Interviewer: The target is the 50S ribosomal protein L7ae-like protein from Clostridia, possibly one domain of it: MESLKTAKKVVGCKQTRRAIQEGRASVLFLADDADPMLTAPLALEATMQGIEIVRAPTMTALGRHCGISVSAACAAIVR

The starting nanobody, numbered sequentially along its chain: QVQLQESGGGLVQAGGSLRLSCAASGTLSIFDYMGWYRQAPGKERELVAGIDKEGETIYADSVKSRFTISRDNAKNTVYLQMNSLKPEDTAVYYCAALRLTIKIRGYWGQGTQVTVSS

Predicted structure:
């Protein structure tokens, strides 16, 4: 989680989905309190590609770890 | 261990219907989410429809109102009813399931071809 602030990343599920689809994502971050209908499809795609999934307890915590002032449902470290 | 097997694909004319089935080798009750994905040649795999344990569903905009996902826990099977099929629905359709444990696990079927002729 700490490396996420300094890593090359995308934040938000639209950008994260794009990165996964393009094969650029190396780690997927998902907030446990986010809408599962938003995050579960991303989790499934990540498992198919062998992308590591890391869970944050809340969207507020994930936003904070990404270094932004708002909450985030999902984020990814990208290549 | 757990395996997913799709069936019901085939060739159909535009405007027609198909029903895809996804049989699980174990009980569906262990999955927190199941869905159908599709991939056309030269294109990226995309979500078509999903359903959770509580029966909540989502659909891609391109298939909304035409496709219906459902599950039958007694038969350990998830269905995708596809109506008003269009040539752009041509793809390999994959069944997938997600188990939310300490380690998130995903399961994928081998896929079934759906071809919609104009």
């Amino acid at each position: 989680m700490e490396s996420l602030k300094t890593a090359k990343k995308v934040v938000g599920c639209k950008q994260t989905r794009r990165a996964i689809q393009e094969g650029r994502a190396s780690v997927l971050f998902l907030a446990d309190d986010a809408d599962p209908m938003l995050t579960a499809p991303l989790a499934l795609e990540a498992t198919m590609q062998g992308i590591e999934i890391v869970r944050a307890p809340t969207m507020t915590a994930l936003g904070r770890h990404c270094g932004i002032s708002v909450s985030a449902a999902c984020a990814a470290i990208v290549r | 261990q757990v395996q997913l097997q799709e069936s019901g694909g085939g060739l159909v004319q535009a405007g027609g219907s198909l029903r895809l089935s996804c049989a699980a080798s174990g009980t569906l009750s262990i999955f927190d989410y199941m869905g159908w994905y599709r991939q056309a040649p030269g294109k990226e795999r995309e979500l078509v429809a999903g359903i959770d344990k509580e029966g909540e569903t989502i659909y891609a905009d391109s298939v909304k109102s035409r496709f219906t996902i459902s599950r039958d826990n007694a038969k350990n099977t998830v269905y995708l009813q596809m109506n008003s099929l269009k040539p752009e629905d041509t793809a390999v359709y994959y069944c997938a399931a997600l188990r939310l444990t300490i380690k998130i696990r995903g399961y994928w079927g081998q896929g079934t071809q759906v071809t919609v002729s104009s």

Designer: All structures and changes in binding here are predictions, not measurements.

Interviewer: The first variant takes the binder's threonine 57 to tryptophan in CDR2 and leucine 98 to methionine in CDR3.

Designer: Thr57 grazes the target's Met37, while Leu98 rests against its helical residues Ala40, Ala43 and Leu44. The pair is predicted to weaken binding greatly. No reliable pose emerges, so neither substitution can be singled out.

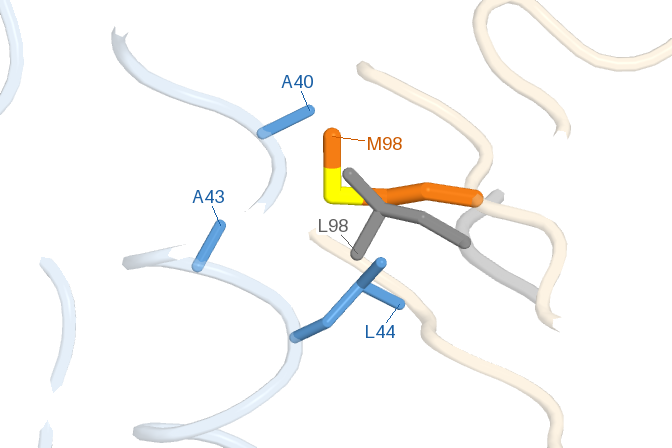
Leucine 98 to methionine near target Ala40, Ala43 and Leu44, with the old side chain gray, the new one orange and target residues blue. Only one of the repeated predictions is pictured each time, with dashes for its possible hydrogen bonds; some don't hold up in repeat predictions, and the text doesn't count them.

Interviewer: What about alanine 96 to leucine, leucine 98 to arginine and glycine 106 to asparagine, all in CDR3?

Designer: Ala96 and Leu98 both lean on the target's Leu44, and Gly106 skims its Leu44 and Thr47. This is predicted to be strongly deleterious, with no trustworthy placement. Crowding, or a charge against a nonpolar surface, could be responsible.

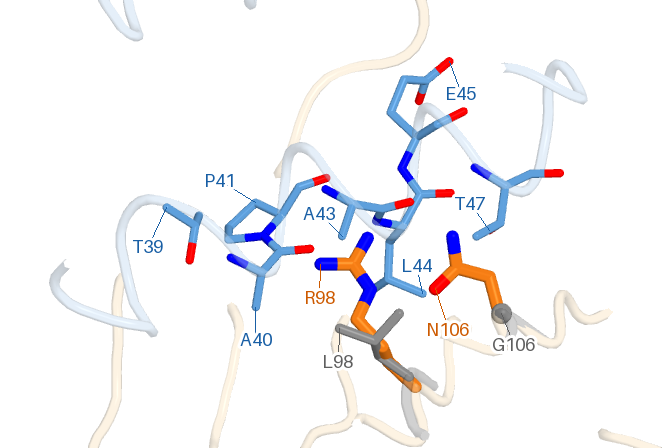
Leucine 98 to arginine and glycine 106 to asparagine, overlaid on the parent's pose near target Ala40, Leu44 and Thr47.

Interviewer: And leucine 100 to phenylalanine with glycine 106 to glutamine?

Designer: Leu100, in CDR3, has no consistent target contact, and Gly106 has only the faint ones. Predicted binding weakens sharply. The complex is too uncertain for contacts to explain why.

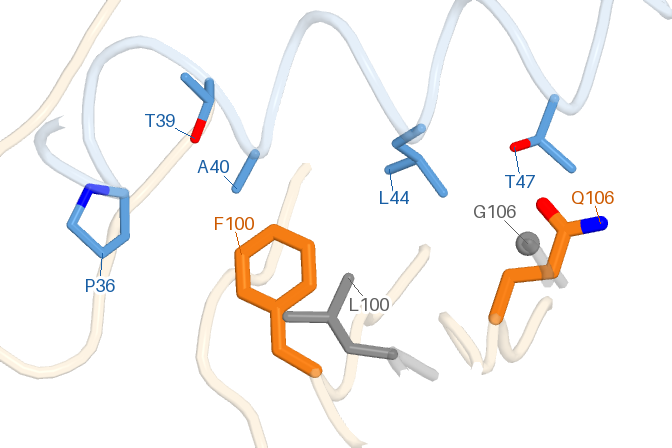
Leucine 100 to phenylalanine and glycine 106 to glutamine near target Pro36, Ala40, Leu44 and Thr47.

Interviewer: How does glycine 50 to tyrosine fare alone?

Designer: Gly50, in CDR2, only brushes the target's Met37. The substitution is predicted to weaken binding. Tyr50 reaches the target's Pro41 and Leu44, but the binder's Tyr33 loses both, so the new ring seems to displace a useful neighbor.

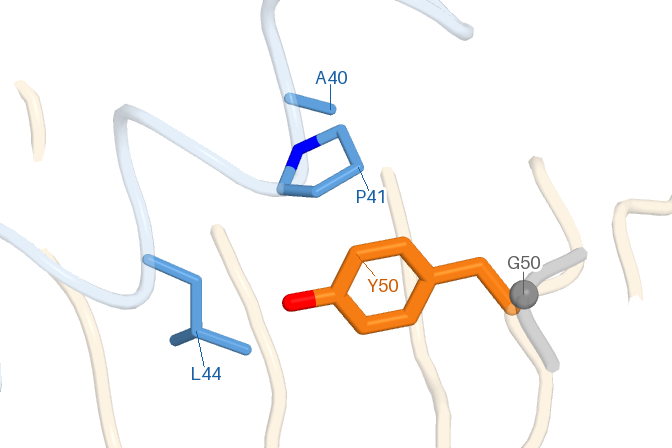
Glycine 50 to tyrosine near target Ala40, Pro41 and Leu44.

Interviewer: Suppose we combine alanine 97 to proline, leucine 98 to phenylalanine and glycine 106 to arginine.

Designer: Ala97 and Gly106 hardly reach the target's Leu44, while Leu98 sits firmly against that helix. The combination is predicted to be highly deleterious, and no dependable pose is found. Proline might distort the base of CDR3, or the larger side chains might not fit. The starting design remains the parent sequence.

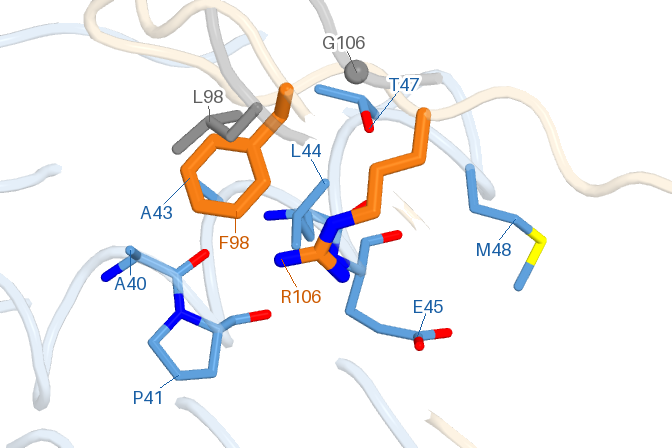
Leucine 98 to phenylalanine and glycine 106 to arginine, overlaid on the parent's pose near target Ala40, Leu44 and Thr47.

Interviewer: What happens with isoleucine 58 to alanine?

Designer: Ile58, in CDR2, lies against the target's Met37. Trimming it is predicted to strengthen binding, and this variant becomes the parent sequence. Ala58 scarcely touches Met37, so added contact is not the explanation. Perhaps the branched side chain crowds the methionine.

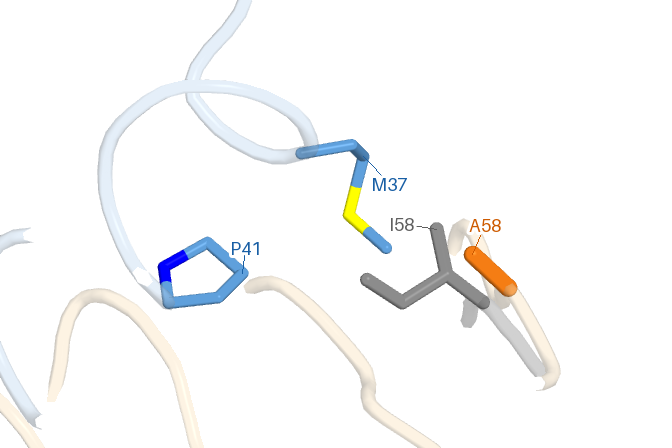
Isoleucine 58 to alanine near target Met37 and Pro41.

Interviewer: Then tyrosine 33 to tryptophan with leucine 98 to alanine?

Designer: Tyr33, in CDR1, covers the target's Met37, Ala40, Pro41 and Leu44, sharing Ala40 and Leu44 with Leu98. The pair is predicted to be beneficial, and both carry forward. Trp33 covers the same patch, while Ala98 keeps only Leu44. The binder's framework Tyr37 gains a hydrogen bond to target Glu45, though binder Asp52 now sits near the like-charged target Asp35. A broader ring beside a smaller neighbor may fit this nonpolar surface better.

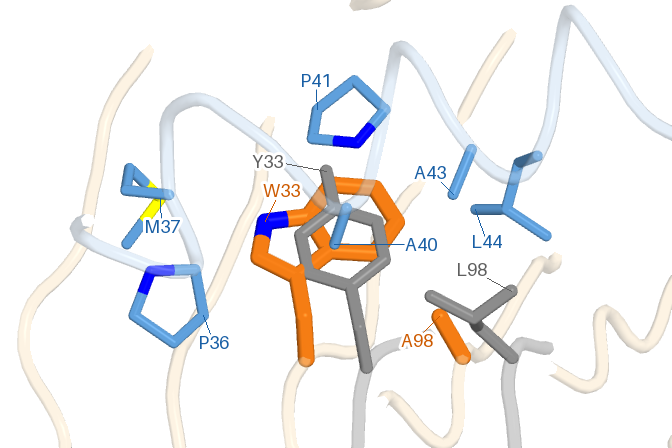
Tyrosine 33 to tryptophan and leucine 98 to alanine near target Met37, Ala40, Pro41 and Leu44.

Interviewer: Take aspartate 52 to valine, alanine 98 to valine and glycine 106 to glutamine.

Designer: Asp52, in CDR2, touches the target's Met37 near Asp35, Ala98 meets its Leu44, and Gly106 just grazes that leucine. Together they are predicted to strengthen binding, and all join the parent sequence. Val52 sheds the charge and nestles against target Pro36 and Met37, while Val98 reaches Ala40 as well as Leu44. Gln106 lies along target Leu44 and Thr47, hydrogen bonding to Thr47 and the backbone of Ala43. Any of these could contribute. Gln106 also appears in an earlier unfavorable variant, so its surroundings probably matter.

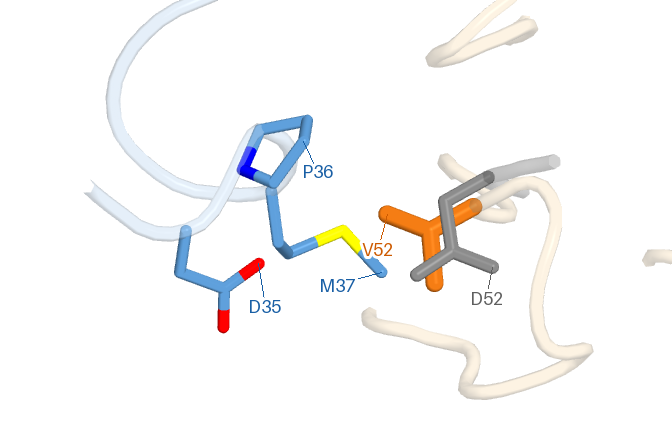
Aspartate 52 to valine near target Asp35, Pro36 and Met37.

Interviewer: How about glycine 50 to leucine, glutamate 56 to isoleucine and alanine 96 to methionine?

Designer: Gly50 and Ala96 lightly touch the target's Met37 and Leu44, respectively, and Glu56, in CDR2, is near its Asp35. The prediction is much weaker binding, without a credible pose. Added bulk at 50 or 96 may outweigh any relief from removing the charge.

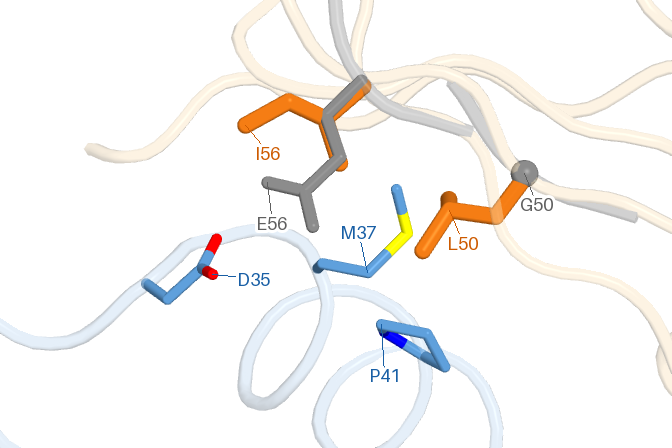
Glutamate 56 to isoleucine and glycine 50 to leucine, overlaid on the parent's pose near target Asp35, Met37 and Pro41.

Interviewer: And valine 52 to glutamine with leucine 100 to proline?

Designer: Both old residues now contact the target's Pro36, and Val52 also meets Met37. This variant is predicted to be severely deleterious, and its placement is unresolved. Proline could bend CDR3 out of shape, though glutamine cannot be excluded.

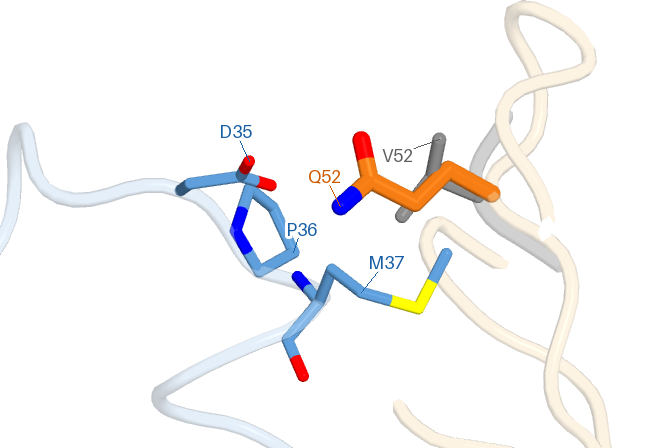
Valine 52 to glutamine, overlaid on the parent's pose near target Asp35, Pro36 and Met37.

Interviewer: What of glutamate 56 to aspartate and isoleucine 104 to leucine?

Designer: Glu56 neighbors the target's Asp35, and Ile104, in CDR3, rests on its Ala43 and Arg55. The pair is predicted to be about neutral, so the parent sequence stays. Asp56 brushes target Met37, and Leu104 keeps Ala43 while trading Arg55 for Ile53 on the target's strand. Both preserve the side chain's chemistry, which may be why little changes.

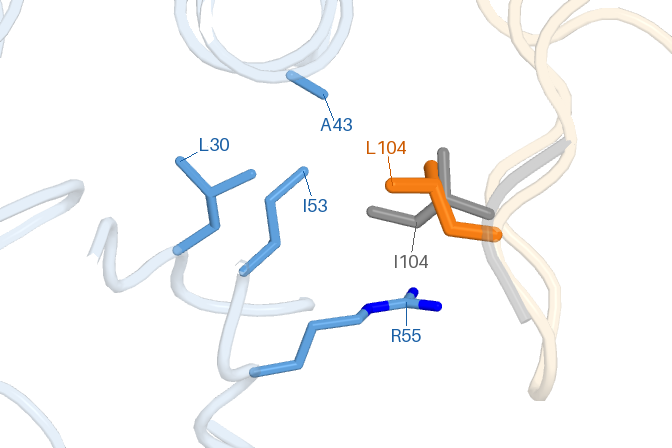
Isoleucine 104 to leucine near target Ala43, Ile53 and Arg55.

Interviewer: Consider tryptophan 33 to tyrosine, leucine 100 to isoleucine and threonine 101 to glycine.

Designer: Trp33 spans the target from Pro36 to Leu44, Leu100 touches Pro36, and the backbone of Thr101 hydrogen bonds to target Arg55. These substitutions are predicted to weaken binding. Ile100 and Gly101 retain their predecessors' contacts, but Tyr33 misses Pro36. In the framework, Tyr37 loses target Glu45 and Leu47 loses target Pro41. The smaller ring may seat the binder less well, or glycine may loosen CDR3.

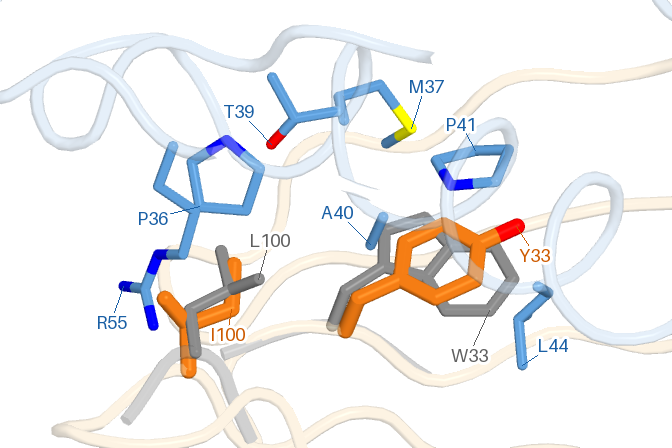
Tryptophan 33 to tyrosine and leucine 100 to isoleucine near target Pro36, Met37, Ala40 and Leu44.

Interviewer: Where does glutamate 56 to arginine with leucine 100 to phenylalanine lead?

Designer: Glu56 is still near the target's negative Asp35, and Leu100 contacts only Pro36. The variant is predicted to be beneficial and becomes the parent sequence. Arg56 forms a salt bridge with Asp35, plausibly turning repulsion into attraction. Phe100 spreads over target Pro36, Thr39 and Ala40, although binder Trp33 gives up Pro36. So Phe100 and Gln106, unfavorable together in the starting design, coexist here, perhaps because the neighboring residues have changed.

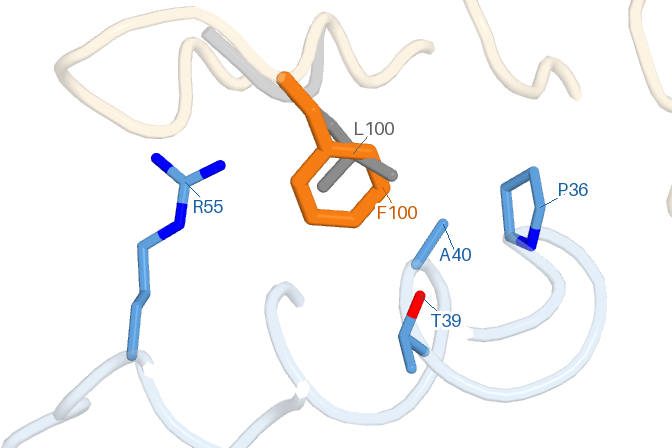
Leucine 100 to phenylalanine near target Pro36, Thr39 and Ala40.

Interviewer: What about threonine 57 to valine, phenylalanine 100 to valine and glutamine 106 to arginine?

Designer: Thr57 skims the target's Met37, Phe100 covers Pro36, Thr39 and Ala40, and Gln106 hydrogen bonds to Thr47 and the Ala43 backbone. Binding is predicted to weaken. Val57 changes little, but Val100 leaves the helix and just grazes target Arg55. Arg106 keeps the bond to Thr47 and loses the one to the backbone. Either loss could account for the result.

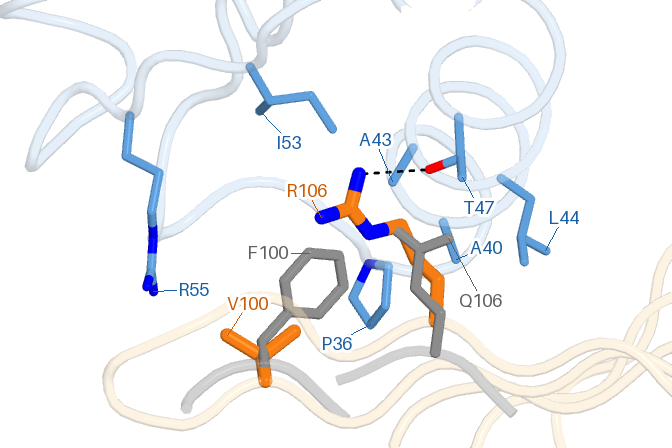
Glutamine 106 to arginine and phenylalanine 100 to valine near target Pro36, Ala40, Ala43 and Thr47.

Interviewer: And aspartate 32 to methionine with glycine 50 to tryptophan?

Designer: Asp32, in CDR1, lies against the target's Pro36, and Gly50 has slight contact with Met37. This is predicted to weaken binding substantially. Met32 barely reaches Pro36, and Trp50 takes up Met37 as the binder's Trp33 loses it. That echoes Tyr50, suggesting that bulk here competes with the ring at 33.

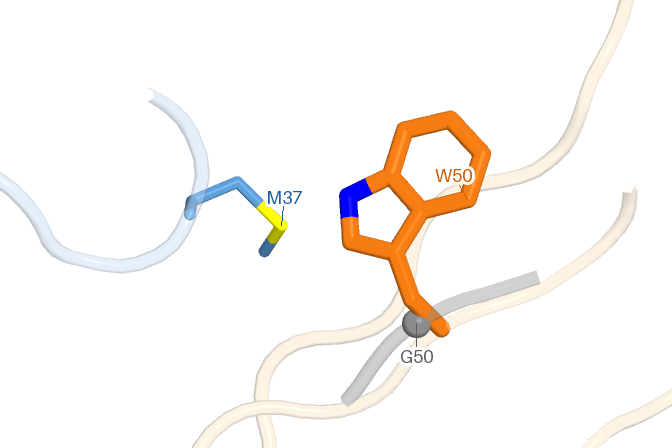
Glycine 50 to tryptophan near target Met37.

Interviewer: How does valine 52 to asparagine do?

Designer: Val52 sits against the target's Pro36 and Met37. The substitution is predicted to leave binding essentially unchanged, and is not kept. Asn52 holds Met37, while the binder's Trp33 picks up Pro36. A compact, uncharged residue seems sufficient here, even a polar one.

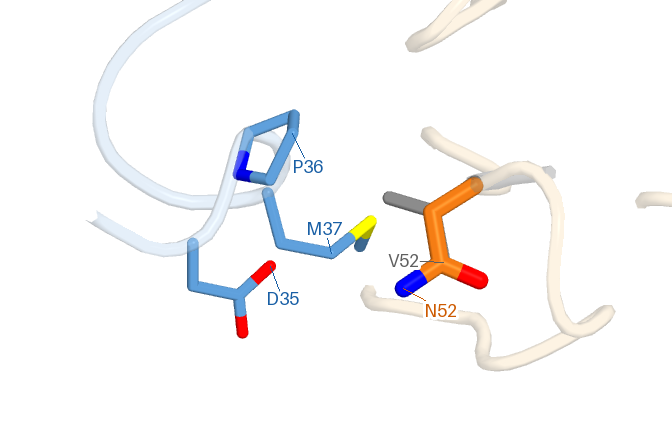
Valine 52 to asparagine near target Asp35, Pro36 and Met37.

Interviewer: And phenylalanine 100 to glutamate?

Designer: Phe100 lies across the target's Pro36, Thr39 and Ala40. Replacing it is predicted to be deleterious. Glu100 hydrogen bonds to Thr39 but gives up the ring's packing, and binder Ile104 loses target Ala43. The polar contact apparently cannot replace broad nonpolar coverage.

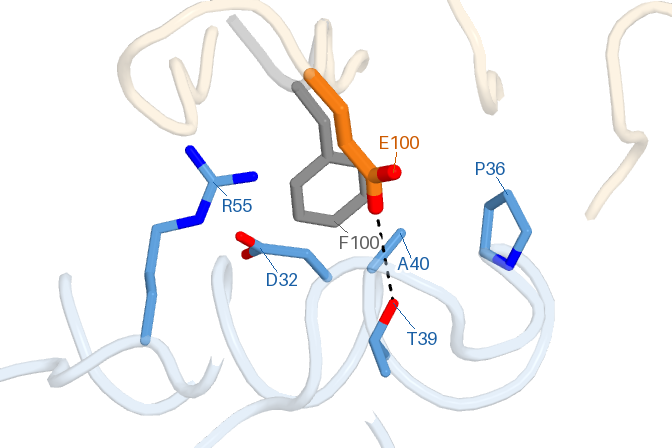
Phenylalanine 100 to glutamate near target Pro36, Thr39 and Ala40.

Interviewer: Which design comes out best overall?

Designer: The parent sequence carrying Trp33, Val52, Arg56, Ala58, Val98, Phe100 and Gln106. It is predicted to bind far more strongly than the start, with a confidently modelled interface: QVQLQESGGGLVQAGGSLRLSCAASGTLSIFDWMGWYRQAPGKERELVAGIVKEGRTAYADSVKSRFTISRDNAKNTVYLQMNSLKPEDTAVYYCAAVRFTIKIRQYWGQGTQVTVSS

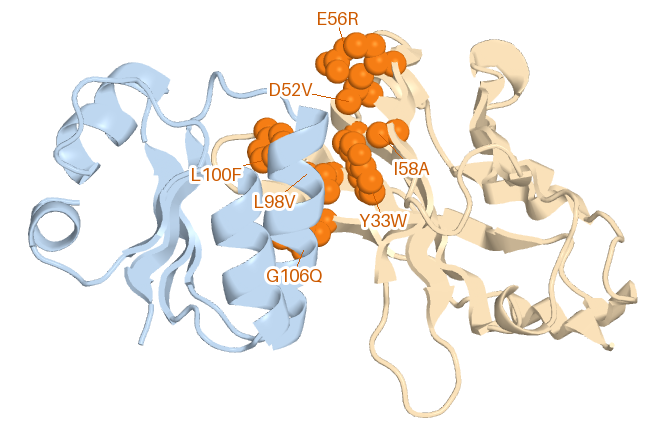
The whole final complex, with the target pale blue, the binder pale orange and side chains that differ from the start as orange spheres.

Interviewer: So what does this target want from a binder?

Designer: The predictions favor close coverage of its largely nonpolar helix face, from Pro36 to Met48. On the binder, that means broad aromatics at 33 and 100, with compact, uncharged residues at 52, 58 and 98. Framework Tyr37, Arg45, Leu47 and Trp108 extend the contact.

Around that patch, they favor arginine at 56 opposite target Asp35, and glutamine at 106 bonding to target Thr47 and the Ala43 backbone. Binder Tyr37 bonds to target Glu45, and the backbone at 101 and 102 bonds to target Arg55. Most of the retained substitutions arrive in groups, so their individual shares are uncertain.

The predictions disfavor bulk at binder position 50 and glutamate at 100. Less certainly, they argue against negative charge near target Asp35, large side chains at 96 or 98, and proline at 97 or 100.